Nanobody variants against a bacterial DUF1651 domain-containing protein

The binding site on this bacterial DUF1651 domain-containing protein mixes charged and oily surface. A nanobody has to accommodate a strand carrying a run of arginines, the backbone of that strand, and nonpolar side chains on the surrounding strands and helix. All structures and binding effects described here come from computation, not from measurement.

Target sequence: MPRLRPDSKRLPDIPGGEGWLSNELQQQLVHFQSAGNSADGELIALRTFQWTPPYPPVPLSRRRMLRHQAIDTWDTMREAGWQRCYPPVR

Starting nanobody: EVQLVESGGGVVQPGGSLRLSCAASGFTFSVNNMEWVRQAPGKGPEWVSSISNRGGTTLYADSVKGRFTISRDNSKNTLYLQMNSLRPEDTALYYCARAVIPIKYSIDLNIWYSSQGTLVTVSS

In silico complex, binder last:
């Protein structure tokens, strides 16, 4: 049981290429989630949403890519100011 | 109401050039990354190019690198695709879309806010 209640809610450990990223300036939210396997390897689905809290996210697009591509994308987004976040509350 | 309207398509011979435009309304264009996607007859959607919200980062599919140039004018809420050295395999219906970030990877793609696109036909 974590003894740091506020710190336990931060997201330091997310599997490579999976989780949620948000960007408040761009009013966008992206979910990276395992999407099964292909002949070329494991797939990750990226679902993008328009998101301006407190309103619910509105779907914009979905695409799939290989996990190593999703990791590259995740890292690029983080370097561009996207923040890890918990799944949005409805 | 979000709207994206593509224009500038047409019929052109191989080696020719076209400039596509995408007029955006109903959302804050200048804070959104944008992309071009195309769909050839009998094929699924294919990512072509992406541009960051301020235009500082551009990415291209390998099939169009060196021939296509994506650009934007945030004061006019307009996205552009300059297509040079056109080839028959560039024949497709071209769409613009909001993008998460300039992303060059896509095995499949679905976009919720569809537009009519603009048709590009490259034939001799």
């Amino acid at each position: 049981m974590p003894r740091l209640r506020p710190d336990s809610k931060r997201l330091p450990d997310i599997p490579g290429g999976e989780g949620w990223l948000s960007n408040e300036l761009q009013q966008q939210l992206v979910h990276f989630q395992s999407a099964g396997n292909s002949a070329d390897g494991e797939l990750i689905a990226l679902r993008t949403f328009q998101w301006t809290p407190p309103y619910p996210p509105v779907p914009l697009s979905r695409r799939r890519m290989l996990r190593h591509q999703a990791i590259d994308t995740w890292d690029t987004m983080r370097e561009a100011g996207w923040q890890r976040c918990y799944p949005p509350v409805r | 109401e979000v709207q994206l309207v593509e224009s500038g398509g047409g019929v052109v011979q191989p080696g020719g050039s076209l400039r596509l435009s995408c007029a955006a309304s109903g959302f804050t264009f200048s804070v959104n990354n944008m992309e071009w996607v195309r769909q050839a007859p009998g094929k699924g959607p294919e990512w072509v190019s992406s541009i960051s919200n301020r235009g500082g980062t551009t990415l291209y599919a390998d099939s169009v690198k060196g021939r296509f140039t994506i650009s934007r004018d945030n004061s006019k809420n307009t996205l552009y695709l300059q297509m040079n050295s056109l080839r028959p395999e560039d024949t497709a219906l071209y769409y613009c879309a909001r993008a998460v970030i300039p992303i060059k990877y896509s095995i499949d793609l679905n976009i919720w806010y569809s537009s009519q696109g603009t048709l590009v036909t490259v034939s001799s």

Residues are numbered sequentially along each chain, not by an antibody scheme. In the starting model, the nanobody's long CDR3 loop pairs backbone to backbone with the target strand from Leu60 to Arg64, while its CDR1 loop meets target Leu25, Gln26 and Gln28. Each design adds a mutation to the baseline, meaning the best design so far, and is compared with it.

D108R, a charge reversal in CDR3, underperforms the starting design in silico. The nanobody's Asp108 forms a salt bridge with target Arg64, rests against it and hydrogen-bonds to its backbone. With arginine there, no reliable bound arrangement emerges. A likely cause is repulsion between the new positive charge and the arginine-rich strand.

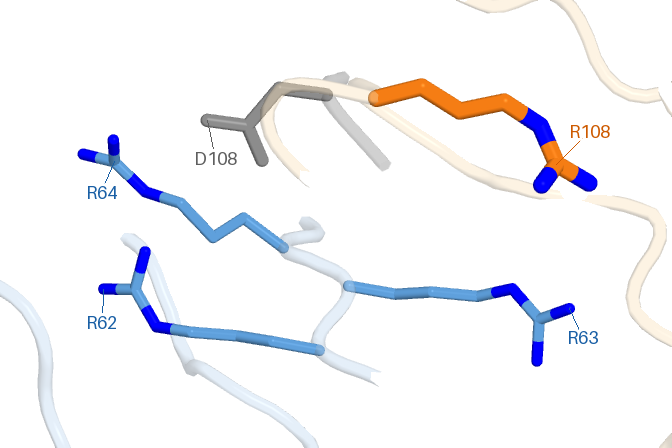
Close-up of D108R, with the old side chain in gray, the new one in orange and target Arg62, Arg63 and Arg64 in blue. Dashes in these pictures mark polar contacts in a single prediction; the text follows the consensus of the predictions, so the two can differ.

W112F puts a smaller aromatic ring near the end of CDR3 and leaves predicted binding about the same. Trp112 lies across target Pro59, Leu60, Ser61 and Arg62. Phenylalanine gives up Arg62 but keeps the rest, including the backbone hydrogen bond with Leu60, so the extra reach of the indole seems to add little. The baseline keeps tryptophan.

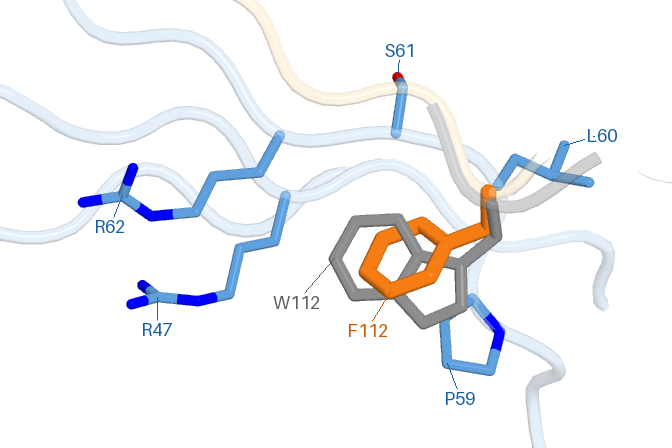
W112F beside target Arg47 and the stretch from Pro59 to Arg62.

At the neighboring position, Y113N makes no appreciable difference in silico. Tyr113 has no lasting contact with the target, and the smaller asparagine only grazes target Leu60. This position appears to lie at the margin of the interface, and the mutation is not carried forward.

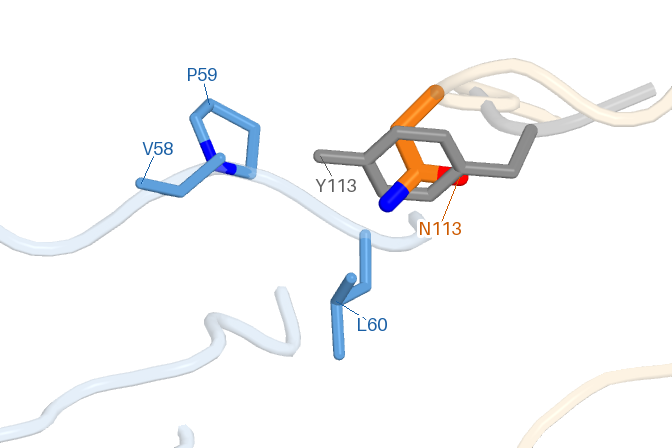
Y113N with target Val58, Pro59 and Leu60.

The design with W112H is computed to bind about as well as the baseline. The smaller, more polar ring still meets target Pro59 and Leu60, and the backbone bond to Leu60 holds, but Ser61 and Arg62 drop out of contact. Elsewhere, nanobody Arg98 comes off Leu60 and nanobody Asp108 loses its backbone pairing with target Arg64, at no evident cost. The starting design remains the baseline.

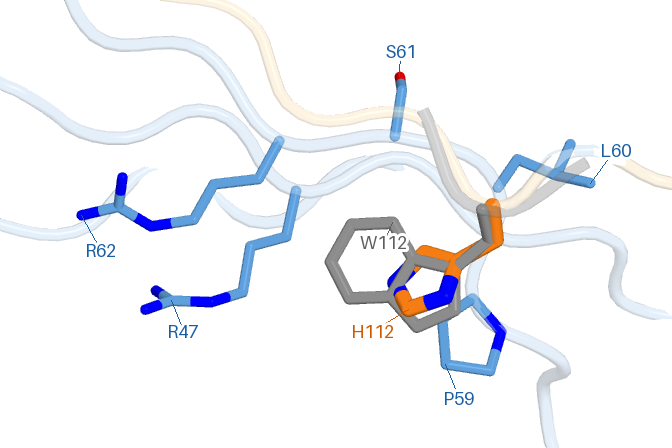
W112H shown with target Arg47, Pro59, Leu60, Ser61 and Arg62.

V100M, early in CDR3, is predicted to boost binding. Val100 sits against a largely hydrophobic patch formed by target Val30, Thr48, Met77 and Trp82. Methionine keeps these partners and also reaches Leu46, which suggests that a longer, flexible nonpolar chain fills the space more completely. Although nanobody Tyr105 stops leaning on target Asp72, this design becomes the baseline.

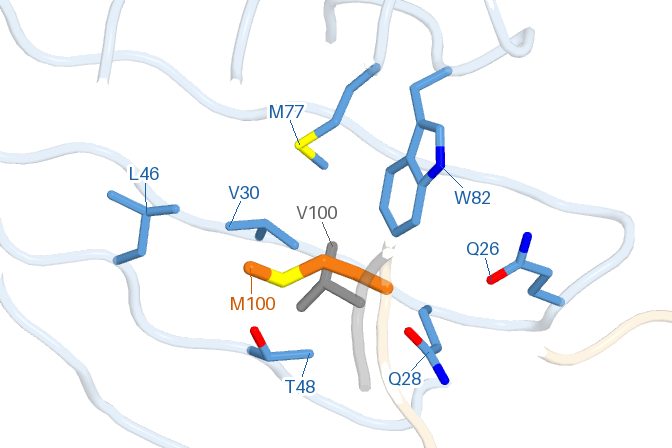
V100M among target residues including Val30, Leu46, Thr48, Met77 and Trp82.

Adding I107D to the new baseline sharply diminishes predicted binding. Ile107 pairs its backbone with target Arg64 and lays its side chain on Met65 and Leu66. The aspartate variant cannot be placed on the target with confidence. A carboxylate is costly to strip of water, and those nonpolar neighbors probably offer it nothing in return.

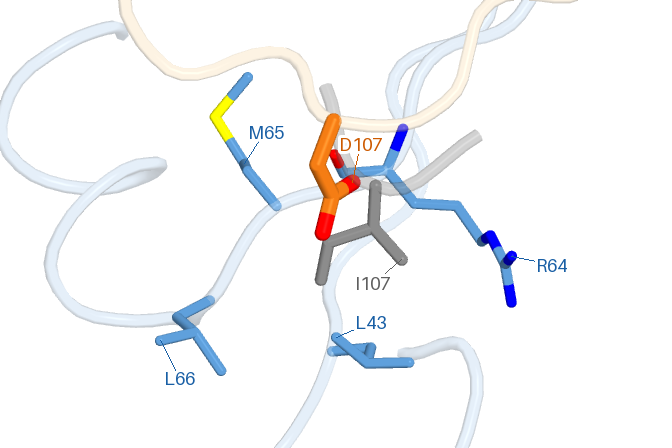
I107D near target Leu43, Arg64, Met65 and Leu66.

R98Q, at the base of CDR3, underperforms in silico. Arg98 hydrogen-bonds to target Gln50 and lies against Leu60. Glutamine retains only the Leu60 contact, while nanobody Tyr105 settles back onto target Asp72. The mutation removes length and positive charge along with the hydrogen bond, so the missing bond need not be the cause.

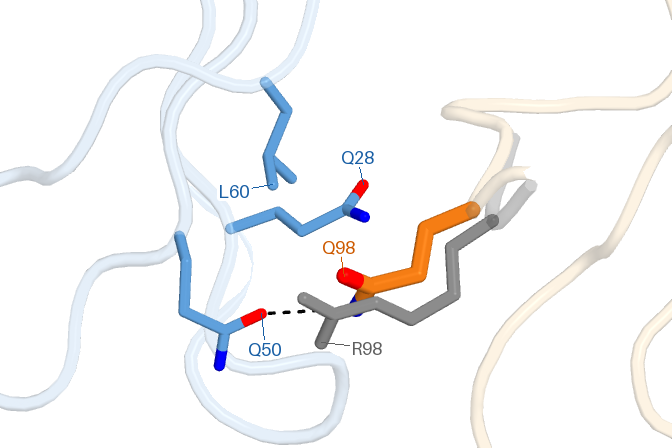
R98Q with target Gln28, Gln50 and Leu60.

With L109Q, in the strand-pairing part of CDR3, predicted binding falls far below the baseline. Leu109 presses against target Arg63, and the glutamine variant yields no dependable model of the complex. Although arginine is charged at its tip, its hydrocarbon stem and flat face can pack against nonpolar groups. A polar amide is presumably a poor partner for that surface.

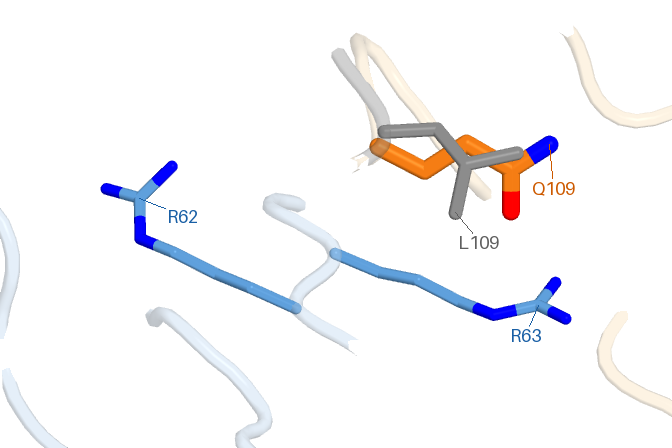
L109Q next to target Arg62 and Arg63.

R98N is predicted to diminish binding. Asparagine preserves both the hydrogen bond to target Gln50 and the contact with Leu60. The nanobody's Val2 and Tyr113 also close on Leu60, and its Tyr105 on target Asp72, so the contacts do not explain the decline. Taken with R98Q, the result suggests that arginine's length or charge matters beyond the bond to Gln50.

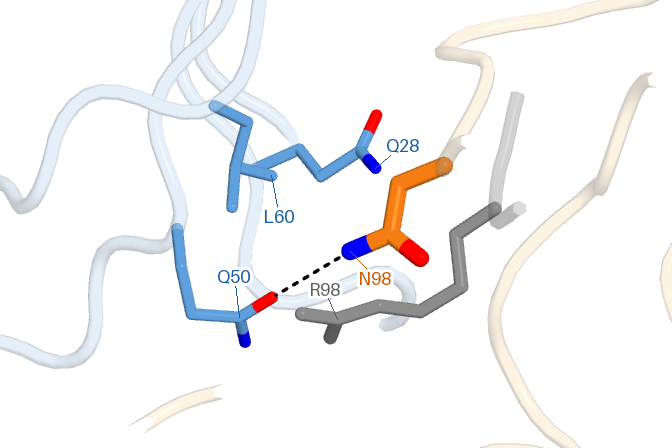
R98N with target Gln28, Gln50 and Leu60.

E35D shortens an acidic side chain at the end of CDR1, and the design underperforms by a wide margin in silico. Glu35 forms a salt bridge with target Arg63. Aspartate has the same charge, yet the modelled nanobody no longer settles into a well-defined position. Reach is the probable reason: with one methylene fewer, the carboxylate may fall short of the arginine.

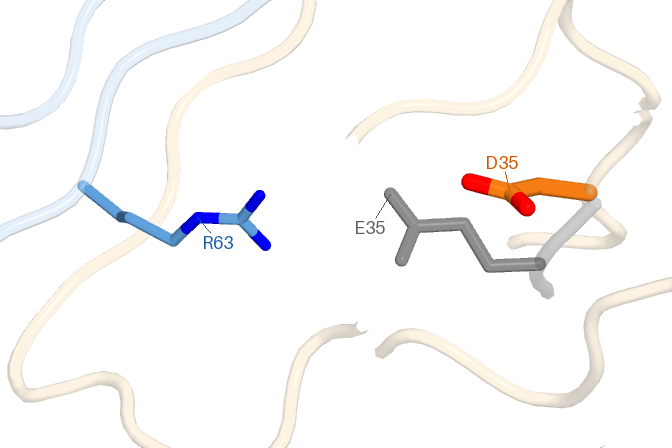
E35D opposite target Arg63.

S106G, in the middle of CDR3, is predicted to diminish binding greatly. Ser106 only brushes target Arg63 and Arg64, and glycine is in similarly faint contact with Arg64 and Met65. Nanobody Asp108 loses a hydrogen bond to the Arg64 backbone, while nanobody Tyr105 regains its packing on target Asp72. These shifts seem small for so large an effect. Glycine's backbone freedom may loosen the loop just where it begins to pair with the target.

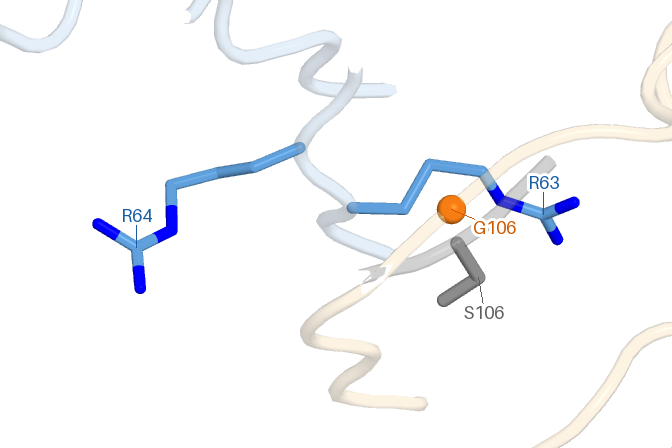
S106G alongside target Arg63 and Arg64.

W112H, now made on the baseline containing Met100, again leaves computed binding essentially unchanged. Histidine holds on to target Pro59 and Leu60, including the backbone bond, and lets go of Ser61 and Arg62. This time nothing shifts elsewhere. The contacts shared by tryptophan, phenylalanine and histidine appear sufficient, and Trp112 stays.

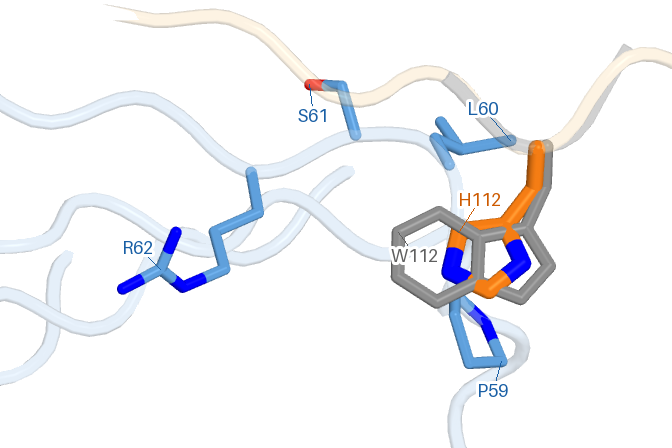
W112H against target Pro59, Leu60, Ser61 and Arg62.

The CDR3 mutation Y105R underperforms in silico. In this baseline, Tyr105 rests on target Met65 and on Gln69 of the helix, whereas arginine merely skims them. Nanobody Ser106 moves against target Arg63, and nanobody Asp108 loses its backbone pairing with Arg64. A broad ring probably covers this surface better than a flexible, charged chain does.

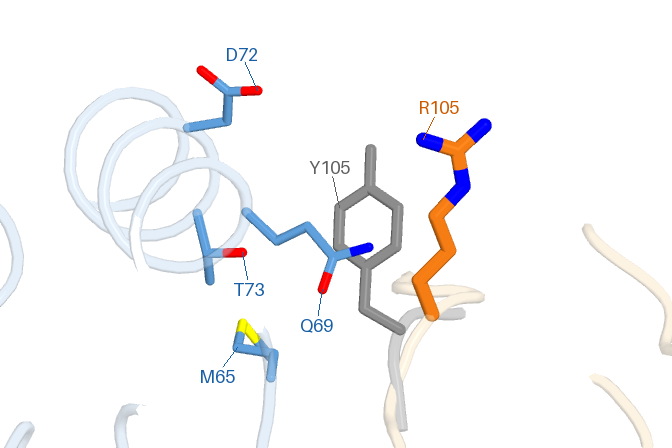
Y105R with target Met65, Gln69, Asp72 and Thr73.

L109I swaps leucine for its isomer and is predicted to boost binding substantially. Isoleucine lies against target Arg63 as leucine does, so the new contacts are elsewhere: nanobody Met100 gains a backbone hydrogen bond to target Gln26, and nanobody Tyr105 packs against Asp72 again. Isoleucine branches at the beta carbon, which favors an extended backbone, and it may seat the loop better while keeping the position nonpolar. The baseline now carries V100M+L109I.

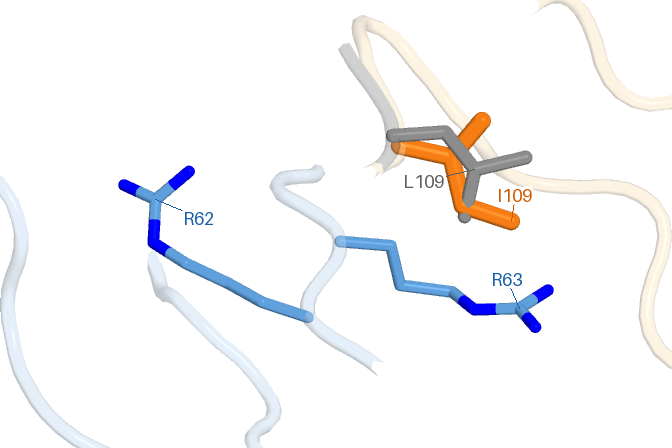
L109I next to target Arg62 and Arg63.

On that baseline, I107F underperforms heavily in silico. Phenylalanine keeps isoleucine's backbone bond and its packing on target Arg64, Met65 and Leu66, and extends to Ser38 and Leu43. Nanobody Ile101 also picks up target Thr73, but Met100 loses its backbone bond to target Gln26. The bulky ring may push the loop out of its preferred position despite touching more of the target. Since aspartate also fares poorly, both the shape and the nonpolar character of isoleucine seem to count.

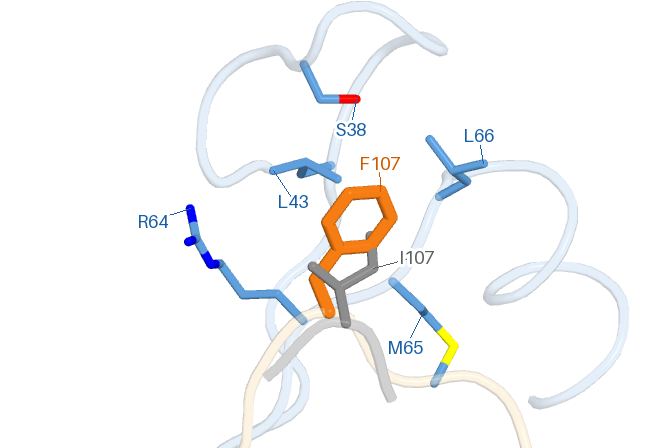
I107F among target Ser38, Leu43, Arg64, Met65 and Leu66.

R98S brings a large drop in predicted binding. Serine hydrogen-bonds to target Gln28 and gives up arginine's contacts with Gln50 and Leu60. The nanobody's Val2 and Tyr113 move onto Leu60, and its Trp112 onto target Arg47. Meanwhile its Met100, Ile103 and Ile107 lose their respective contacts with target Gln26, Thr73 and Leu66. Such widespread rearrangement suggests that Arg98 helps position CDR3 in a way the shorter, neutral replacements cannot match.

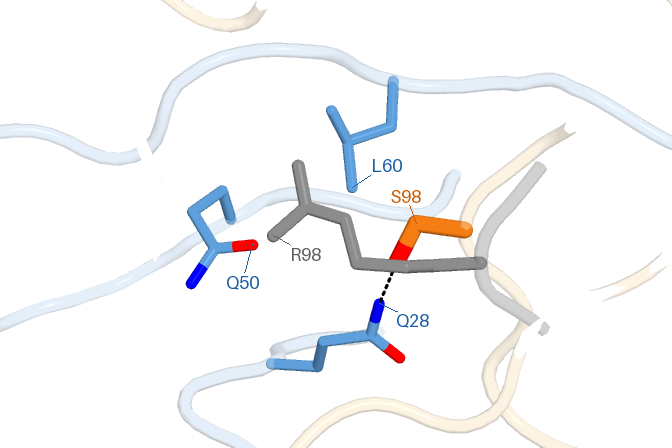
R98S with target Gln28, Gln50 and Leu60.

S106V outperforms the baseline in silico. Like serine, valine makes only glancing contact with target Arg63 and Arg64. Nanobody Ile103 gains a backbone hydrogen bond to Arg63, while nanobody Asp108 loses a hydrogen bond to the Arg64 backbone. S106G loses that same bond, so it cannot account for their opposite outcomes. The ranking of valine above serine, and serine above glycine, instead fits a preference for a restrained, extended backbone. Val106 joins the baseline.

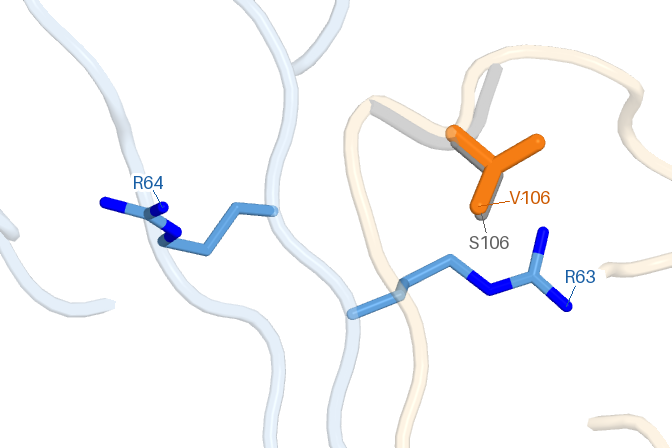
S106V alongside target Arg63 and Arg64.

D108Q replaces an acid with a neutral amide and is predicted to diminish binding severely. In this baseline, Asp108 forms salt bridges with both Arg62 and Arg64 of the target. Glutamine still pairs with, hydrogen-bonds to and rests on Arg64, but the salt bridges are gone. Nanobody Met100 gains contact with target Arg63, while the backbone bonds from Met100 and Ile103 to target Gln26 and Arg63 disappear. Together with D108R, this points to negative charge as the property that matters here.

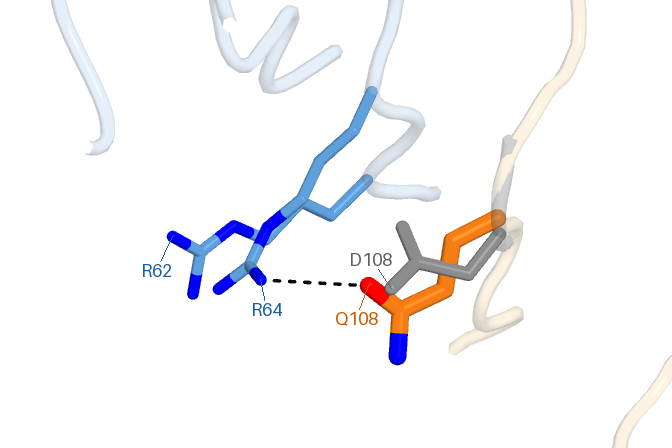
D108Q with target Arg62 and Arg64.

The best design of the series is V100M+S106V+L109I. It far outperforms the starting nanobody in silico, and its interface is modelled with confidence.

Final nanobody: EVQLVESGGGVVQPGGSLRLSCAASGFTFSVNNMEWVRQAPGKGPEWVSSISNRGGTTLYADSVKGRFTISRDNSKNTLYLQMNSLRPEDTALYYCARAMIPIKYVIDINIWYSSQGTLVTVSS

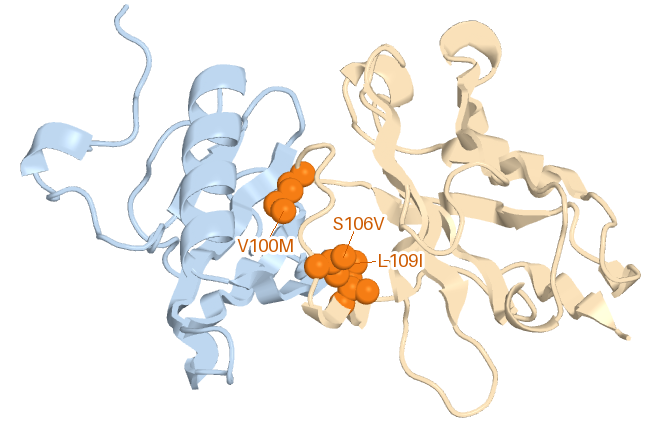
The whole final complex, with the target in pale blue, the nanobody in pale orange and the side chains changed by V100M+S106V+L109I as orange spheres.

Against this target, the predictions favor a nanobody that pairs with the arginine-rich strand and answers its charge. The backbones of nanobody Ile107, Asp108, Asn110 and Trp112 make the pairing. Glu35 supplies an acid long enough to reach target Arg63, and Asp108 supplies one for target Arg62 and Arg64. Beta-branched, nonpolar side chains rank best at nanobody positions 106, 107 and 109, plausibly because they keep this segment extended. Beyond the strand, the models prefer methionine at 100 for the hydrophobic patch around target Leu46 and Met77, tyrosine at 105 against target Met65 and the helix, and arginine at 98 beside target Gln50 and Leu60.

The same predictions argue against shortening the nanobody's Glu35, neutralizing or reversing Asp108, trading Arg98 for a shorter neutral residue, or placing arginine at 105 or glycine at 106. They also disfavor polar side chains at 107 and 109, and a bulky ring at 107 even though it adds contacts. There is more latitude at the end of CDR3, where smaller aromatic rings at 112 or asparagine at 113 leave predicted binding about the same.